Client: The target is a cyclic-phosphate processing receiver domain-containing protein from Pseudomonadota.

Target sequence: MWLLIDDVRDLNADAIARTPEAGQRLLASGPWACLCLDHDLGTDQTGLDVLHWAIGHDCLPQRVQLVTTNLTARSKMAAALHAAGYNSADGLNFKHTDGVNS

Starting antibody Fv: VH: QVQLVQSGAEVKKPGSSVKVSCKASGYTFSQFLYEWVRQAPGQGLEWMGIIYPAQNITDYNQRFKGRVTITADESTSTAYMELSSLRSEDTAVYYCARPLSALIWALALWGQGTLVTVSS VL: DIVMTQTPLSLSVTPGQPASISCRSSQSLRGYMGRYGLHWYLQKPGQSPQLLIYEASNRASGVPDRFSGSGSGTDFTLKISRVEAEDVGVYYCMQDKGKAPTFGQGTKLEIK

Consultant: Every structure and every gain or loss in binding discussed here is a computed prediction, with no measurement to confirm it.

Client: Numbering each chain sequentially, the first step is VH A102F. What does it do?

Consultant: VH Ala102 only grazes the target's helical Ala79, Ala80 and Ala83. The replacement is predicted to weaken binding greatly. No reliable pose emerges, but a phenyl ring probably lacks room so close to the helix. The starting design remains the baseline.

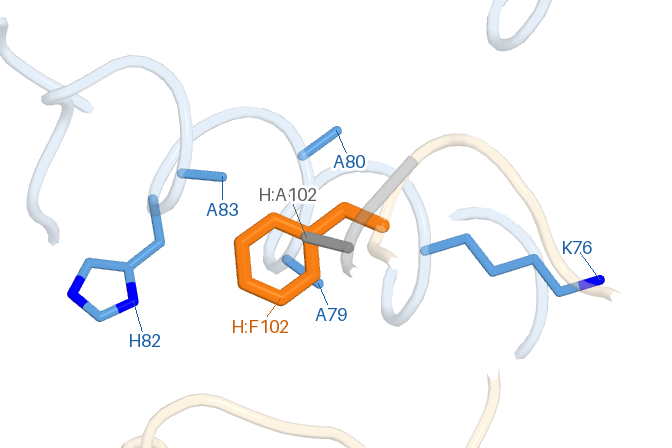
VH A102F laid onto the earlier design's pose, with the old side chain gray, the new one orange and target Lys76, Ala79, Ala80, His82 and Ala83 blue. The close-ups each come from a single predicted structure, whose polar contacts are dashed; the text follows the consensus of the predictions, so the two can differ.

Client: What about VL Y32A/K99F?

Consultant: VL Tyr32 lies against target His52, Trp53 and His57 and hydrogen-bonds to His57, while the backbone of VL Lys99 bonds to target Thr72. The pair ranks far lower and is dropped. With two replacements and no trustworthy pose, neither can be singled out.

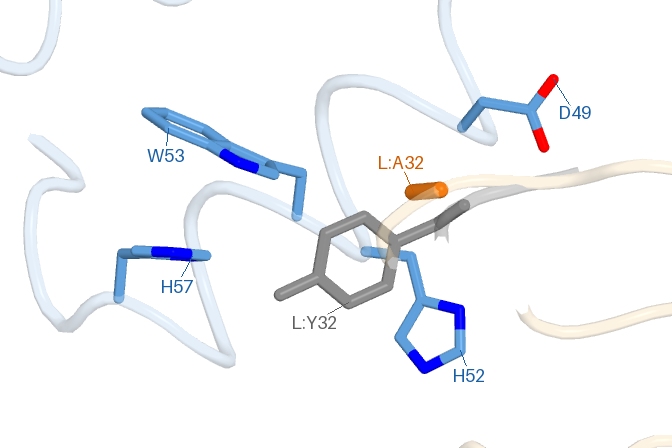
VL Y32A with target Asp49, His52, Trp53 and His57.

Client: And VH Y52L?

Consultant: VH Tyr52 covers target Ser75, Ala78 and Ala79 and hydrogen-bonds to His82. By the model, the variant is much less likely to bind, so tyrosine stays. The new geometry is uncertain, but leucine has neither the flat ring nor the hydroxyl, and either loss could matter.

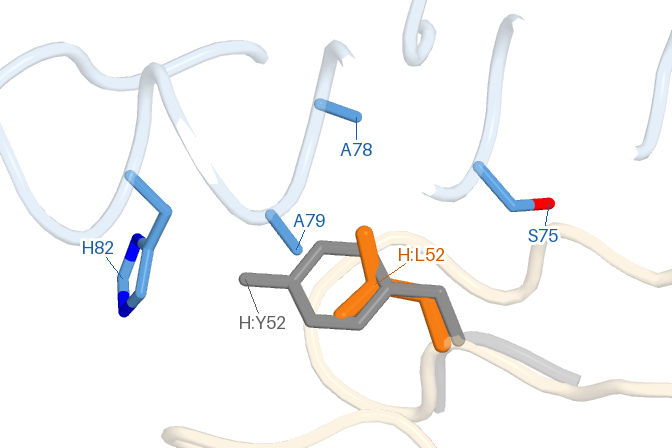
VH Y52L beside target Ser75, Ala78, Ala79 and His82.

Client: How does VH Q55R fare?

Consultant: VH Gln55 rests on a target loop, hydrogen-bonding to the backbone of Ser88 and Gly91. Arginine comes out far behind in the prediction and is set aside. The complex cannot be placed with confidence; a longer, positively charged side chain may fit this loop poorly.

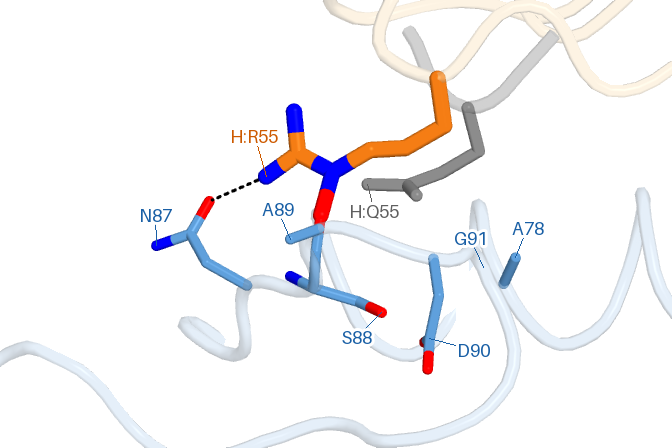
VH Q55R with target Ala78 and the stretch from Asn87 to Gly91.

Client: What happens with VL K99D?

Consultant: VL Lys99 touches target Thr72 through a backbone hydrogen bond, leaving its charge without a steady partner on the target. This replacement is predicted to strengthen binding greatly and enters the baseline. Aspartate hydrogen-bonds to target Asn70 instead. Elsewhere, target Asp44 gains a hydrogen bond from VL Ser28 and a salt bridge from VL Arg30, while VL Tyr32 stops leaning on target His57. The short acidic side chain may let VL settle better against the target's loops.

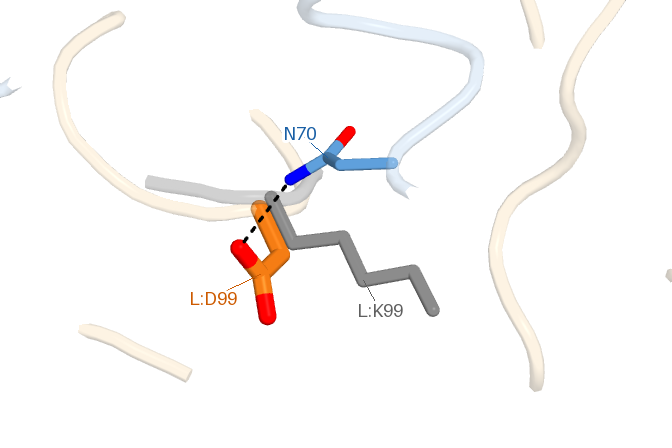
VL K99D next to target Asn70.

Client: And VH I50V/VL Y32I?

Consultant: VH Ile50 contacts target Thr72, and VL Tyr32 now sits against target Asp49, His52 and Trp53. Together the replacements are predicted to destabilize the complex severely, and neither is kept. There is no dependable pose. Valine might leave a gap, or branched isoleucine might fit badly, but their effects cannot be separated.

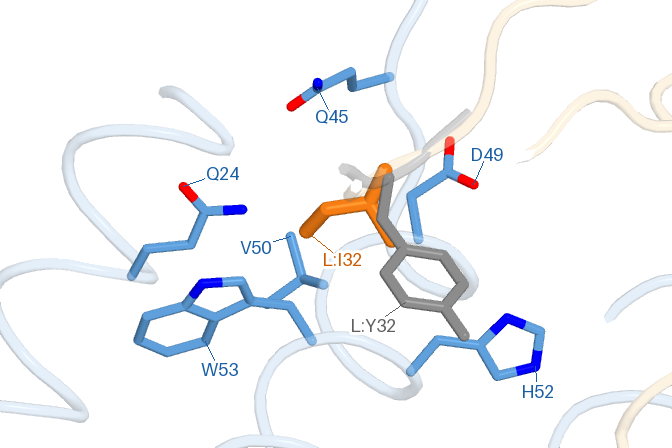
VL Y32I with target residues including Asp49, His52 and Trp53.

Client: What does VH Q31K/VL M33E do?

Consultant: VH Gln31 has no consistent target contact, and VL Met33 lies against target Trp53 and His57. The pair ranks higher, so both join the baseline. VL Glu33 stays against Trp53 and hydrogen-bonds to His57, while VH Lys31 also finds no steady partner. A carboxylate suits a neighboring histidine, which could explain the gain, though neither replacement is assessed alone.

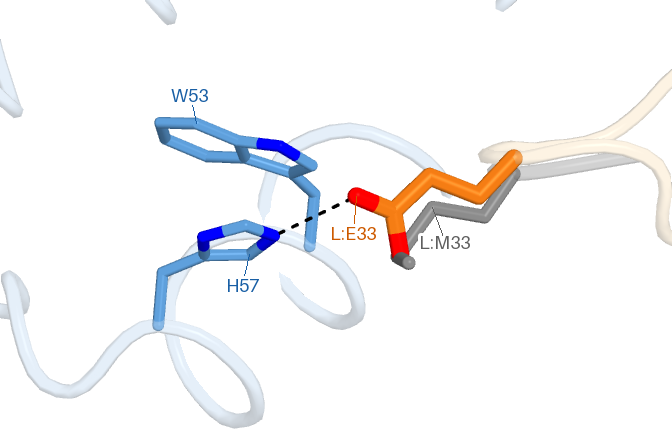
VL M33E beside target Trp53 and His57.

Client: What about VL Y32W?

Consultant: In this baseline VL Tyr32 rests on target His52 and Trp53. Tryptophan ranks about level, so tyrosine is retained. The larger ring keeps both contacts and adds a hydrogen bond to His52, with no evident benefit.

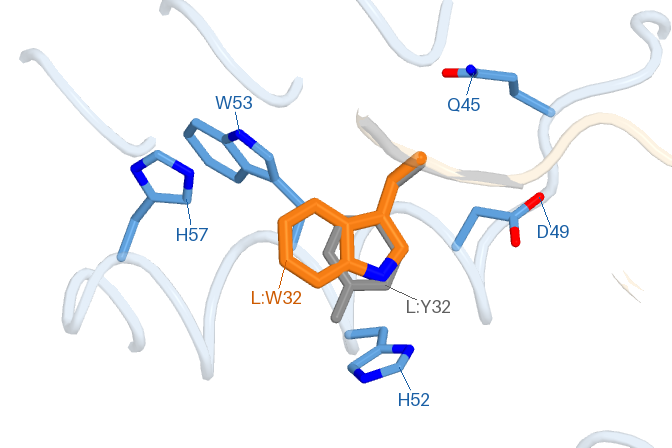
VL Y32W with target Gln45, Asp49, His52, Trp53 and His57.

Client: And VH Q55H?

Consultant: VH Gln55 now hydrogen-bonds to target His82 as well as the Ser88 and Gly91 backbone. Histidine comes out roughly even in the prediction, and the baseline stands. It keeps the bonds to His82 and Gly91 and touches target Ser88 and Asp90, but the Ser88 bond goes, as does the one from VH Tyr52 to His82. A compact polar ring seems able to stand in for glutamine where arginine cannot.

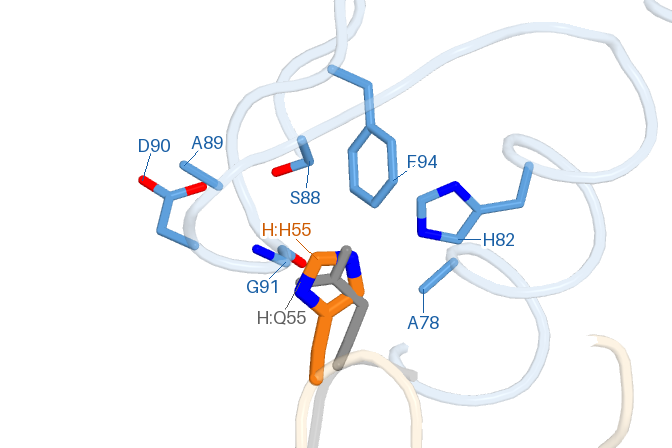
VH Q55H with target residues including His82, Ser88, Asp90 and Gly91.

Client: How does VH W105Y compare?

Consultant: VH Trp105 nestles against the target's helical Leu48, His52 and Lys76. The replacement is predicted to stabilize the complex and is carried forward. Tyrosine preserves those contacts and adds a hydrogen bond to His52. It probably supplies enough aromatic surface while placing a polar group where the histidine can use it.

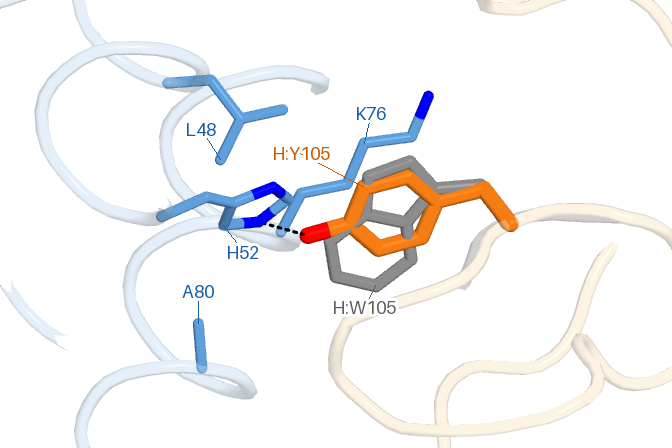
VH W105Y among target Leu48, His52, Lys76 and Ala80.

Client: And VH Y105R from there?

Consultant: VH Tyr105 has that same packing and the bond to target His52. With arginine the antibody is far less likely to bind, by the model, so tyrosine remains. No credible pose is available. The site appears to prefer an aromatic ring, and a positive charge near target Lys76 may also be unfavorable.

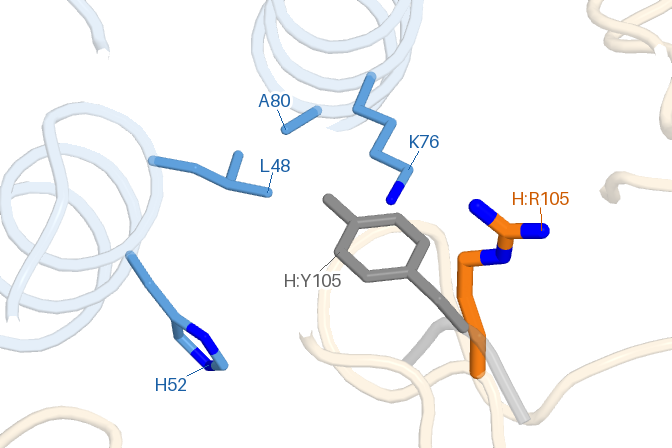
VH Y105R among target Leu48, His52, Lys76 and Ala80.

Client: What happens with VL Y32T?

Consultant: This removes the ring lying on target His52 and Trp53. Predicted binding is essentially unchanged, and the baseline keeps tyrosine. Threonine only brushes those residues and target Gln24, Gln45 and Asp49. Across the interface, VH Tyr52 and Gln55 lose packing against target His82, and Gln55 its bond to it. The contacts do not explain why these losses cost so little.

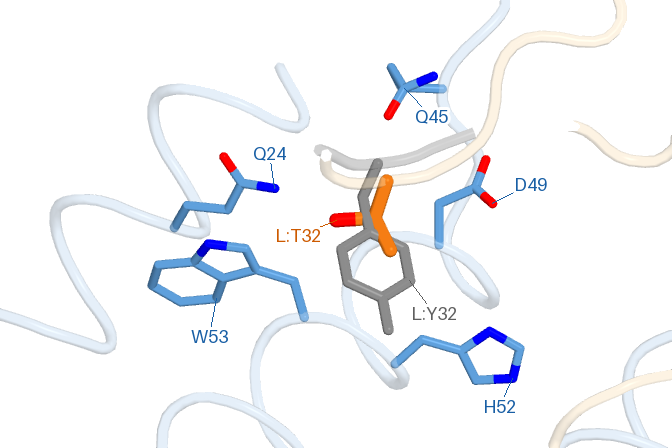
VL Y32T with target Gln24, Gln45, Asp49, His52 and Trp53.

Client: What about VL G31K?

Consultant: VL Gly31 makes only faint contact with target Gln45 and Asp49. The variant ranks about the same and is not adopted. Lysine forms a salt bridge with Asp49 and hydrogen-bonds to target His52 and, through its own backbone, Gln45. VH Ile50 gains contact with target Lys76 and VL Tyr32 with Asp49, while VL Glu33 loses its packing on target Trp53. The cost of stripping water from a flexible, charged side chain and fixing it in place may cancel the gains.

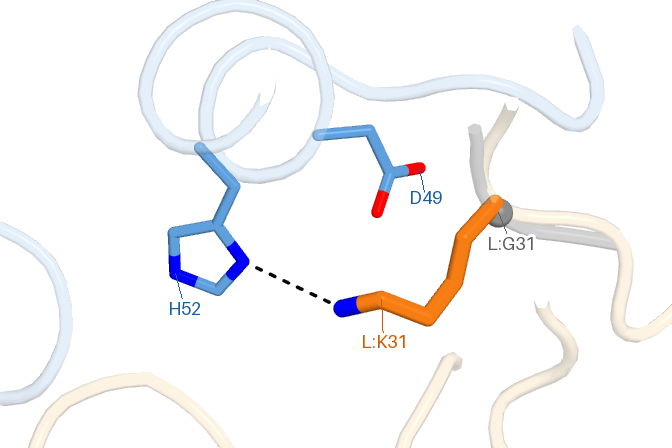
VL G31K beside target Asp49 and His52.

Client: And VL Y32S?

Consultant: Again the tyrosine against target His52 and Trp53 is replaced. Serine comes out neither ahead nor behind in the prediction, leaving the baseline as it is. It touches target Asp49, while VL Glu33 gains packing on target His57 and the VL Asp96 backbone bonds to target Lys76. VH Leu103 loses contact with His52. The ring seems dispensable here, so its loss alone may not explain the earlier paired steps, although those start from different baselines.

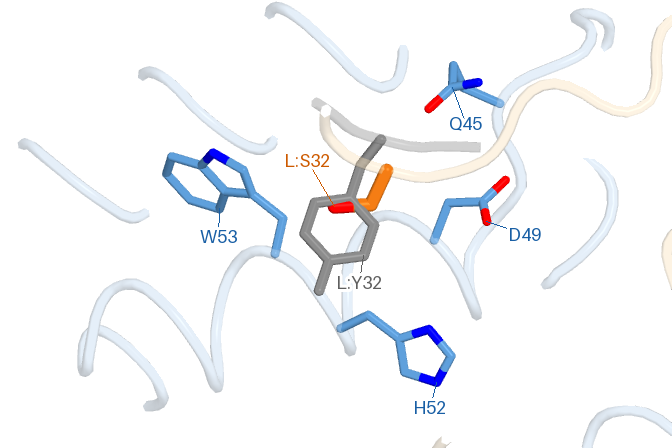
VL Y32S with target Gln45, Asp49, His52 and Trp53.

Client: How does VH L103I fare?

Consultant: VH Leu103 sits against target His52 and Ala80. The variant is about as likely to bind, by the model, and leucine stays. Isoleucine makes the same contacts, suggesting that either branching pattern fits.

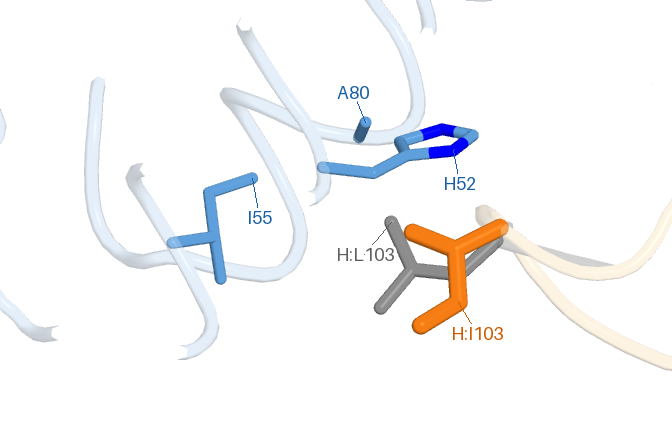
VH L103I near target His52, Ile55 and Ala80.

Client: Which design is best overall?

Consultant: The one carrying VH Q31K/W105Y and VL M33E/K99D, which ranks far higher than the start and has a confidently predicted interface.

Its sequence: VH: QVQLVQSGAEVKKPGSSVKVSCKASGYTFSKFLYEWVRQAPGQGLEWMGIIYPAQNITDYNQRFKGRVTITADESTSTAYMELSSLRSEDTAVYYCARPLSALIYALALWGQGTLVTVSS VL: DIVMTQTPLSLSVTPGQPASISCRSSQSLRGYEGRYGLHWYLQKPGQSPQLLIYEASNRASGVPDRFSGSGSGTDFTLKISRVEAEDVGVYYCMQDKGDAPTFGQGTKLEIK

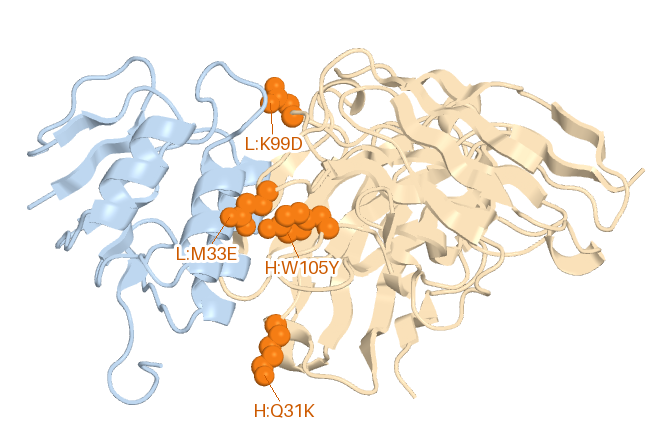
The whole final complex, with the target pale blue, the antibody pale orange and side chains that differ from the start as orange spheres.

Client: So what does this target want from a binder?

Consultant: Along the target helix from Leu71 to Ala83, the predictions favor a small residue at VH 102 and tyrosine at VH 52. VH Leu33, Ile50, Ile57 and Asp59 also line that helix, though none is varied alone. They favor an aromatic ring at VH 105, preferably tyrosine bonding to target His52, with leucine or isoleucine at VH 103 and glutamine or histidine at VH 55.

In VL, the clearest preference is aspartate at 99, facing target Asn70. VL Ser28, Arg30 and Lys97 provide polar and positive partners for the target's acidic Asp44 and Asp49. VL Glu33, by target His57, is supported only jointly with VH Lys31. VL 32 accepts large aromatic or small polar residues, and extra bonds at VL 31 or 32 bring no predicted gain.

The predictions argue against phenylalanine at VH 102, leucine at VH 52, arginine at VH 55 or 105, and the pairs VL Y32A/K99F and VH I50V/VL Y32I.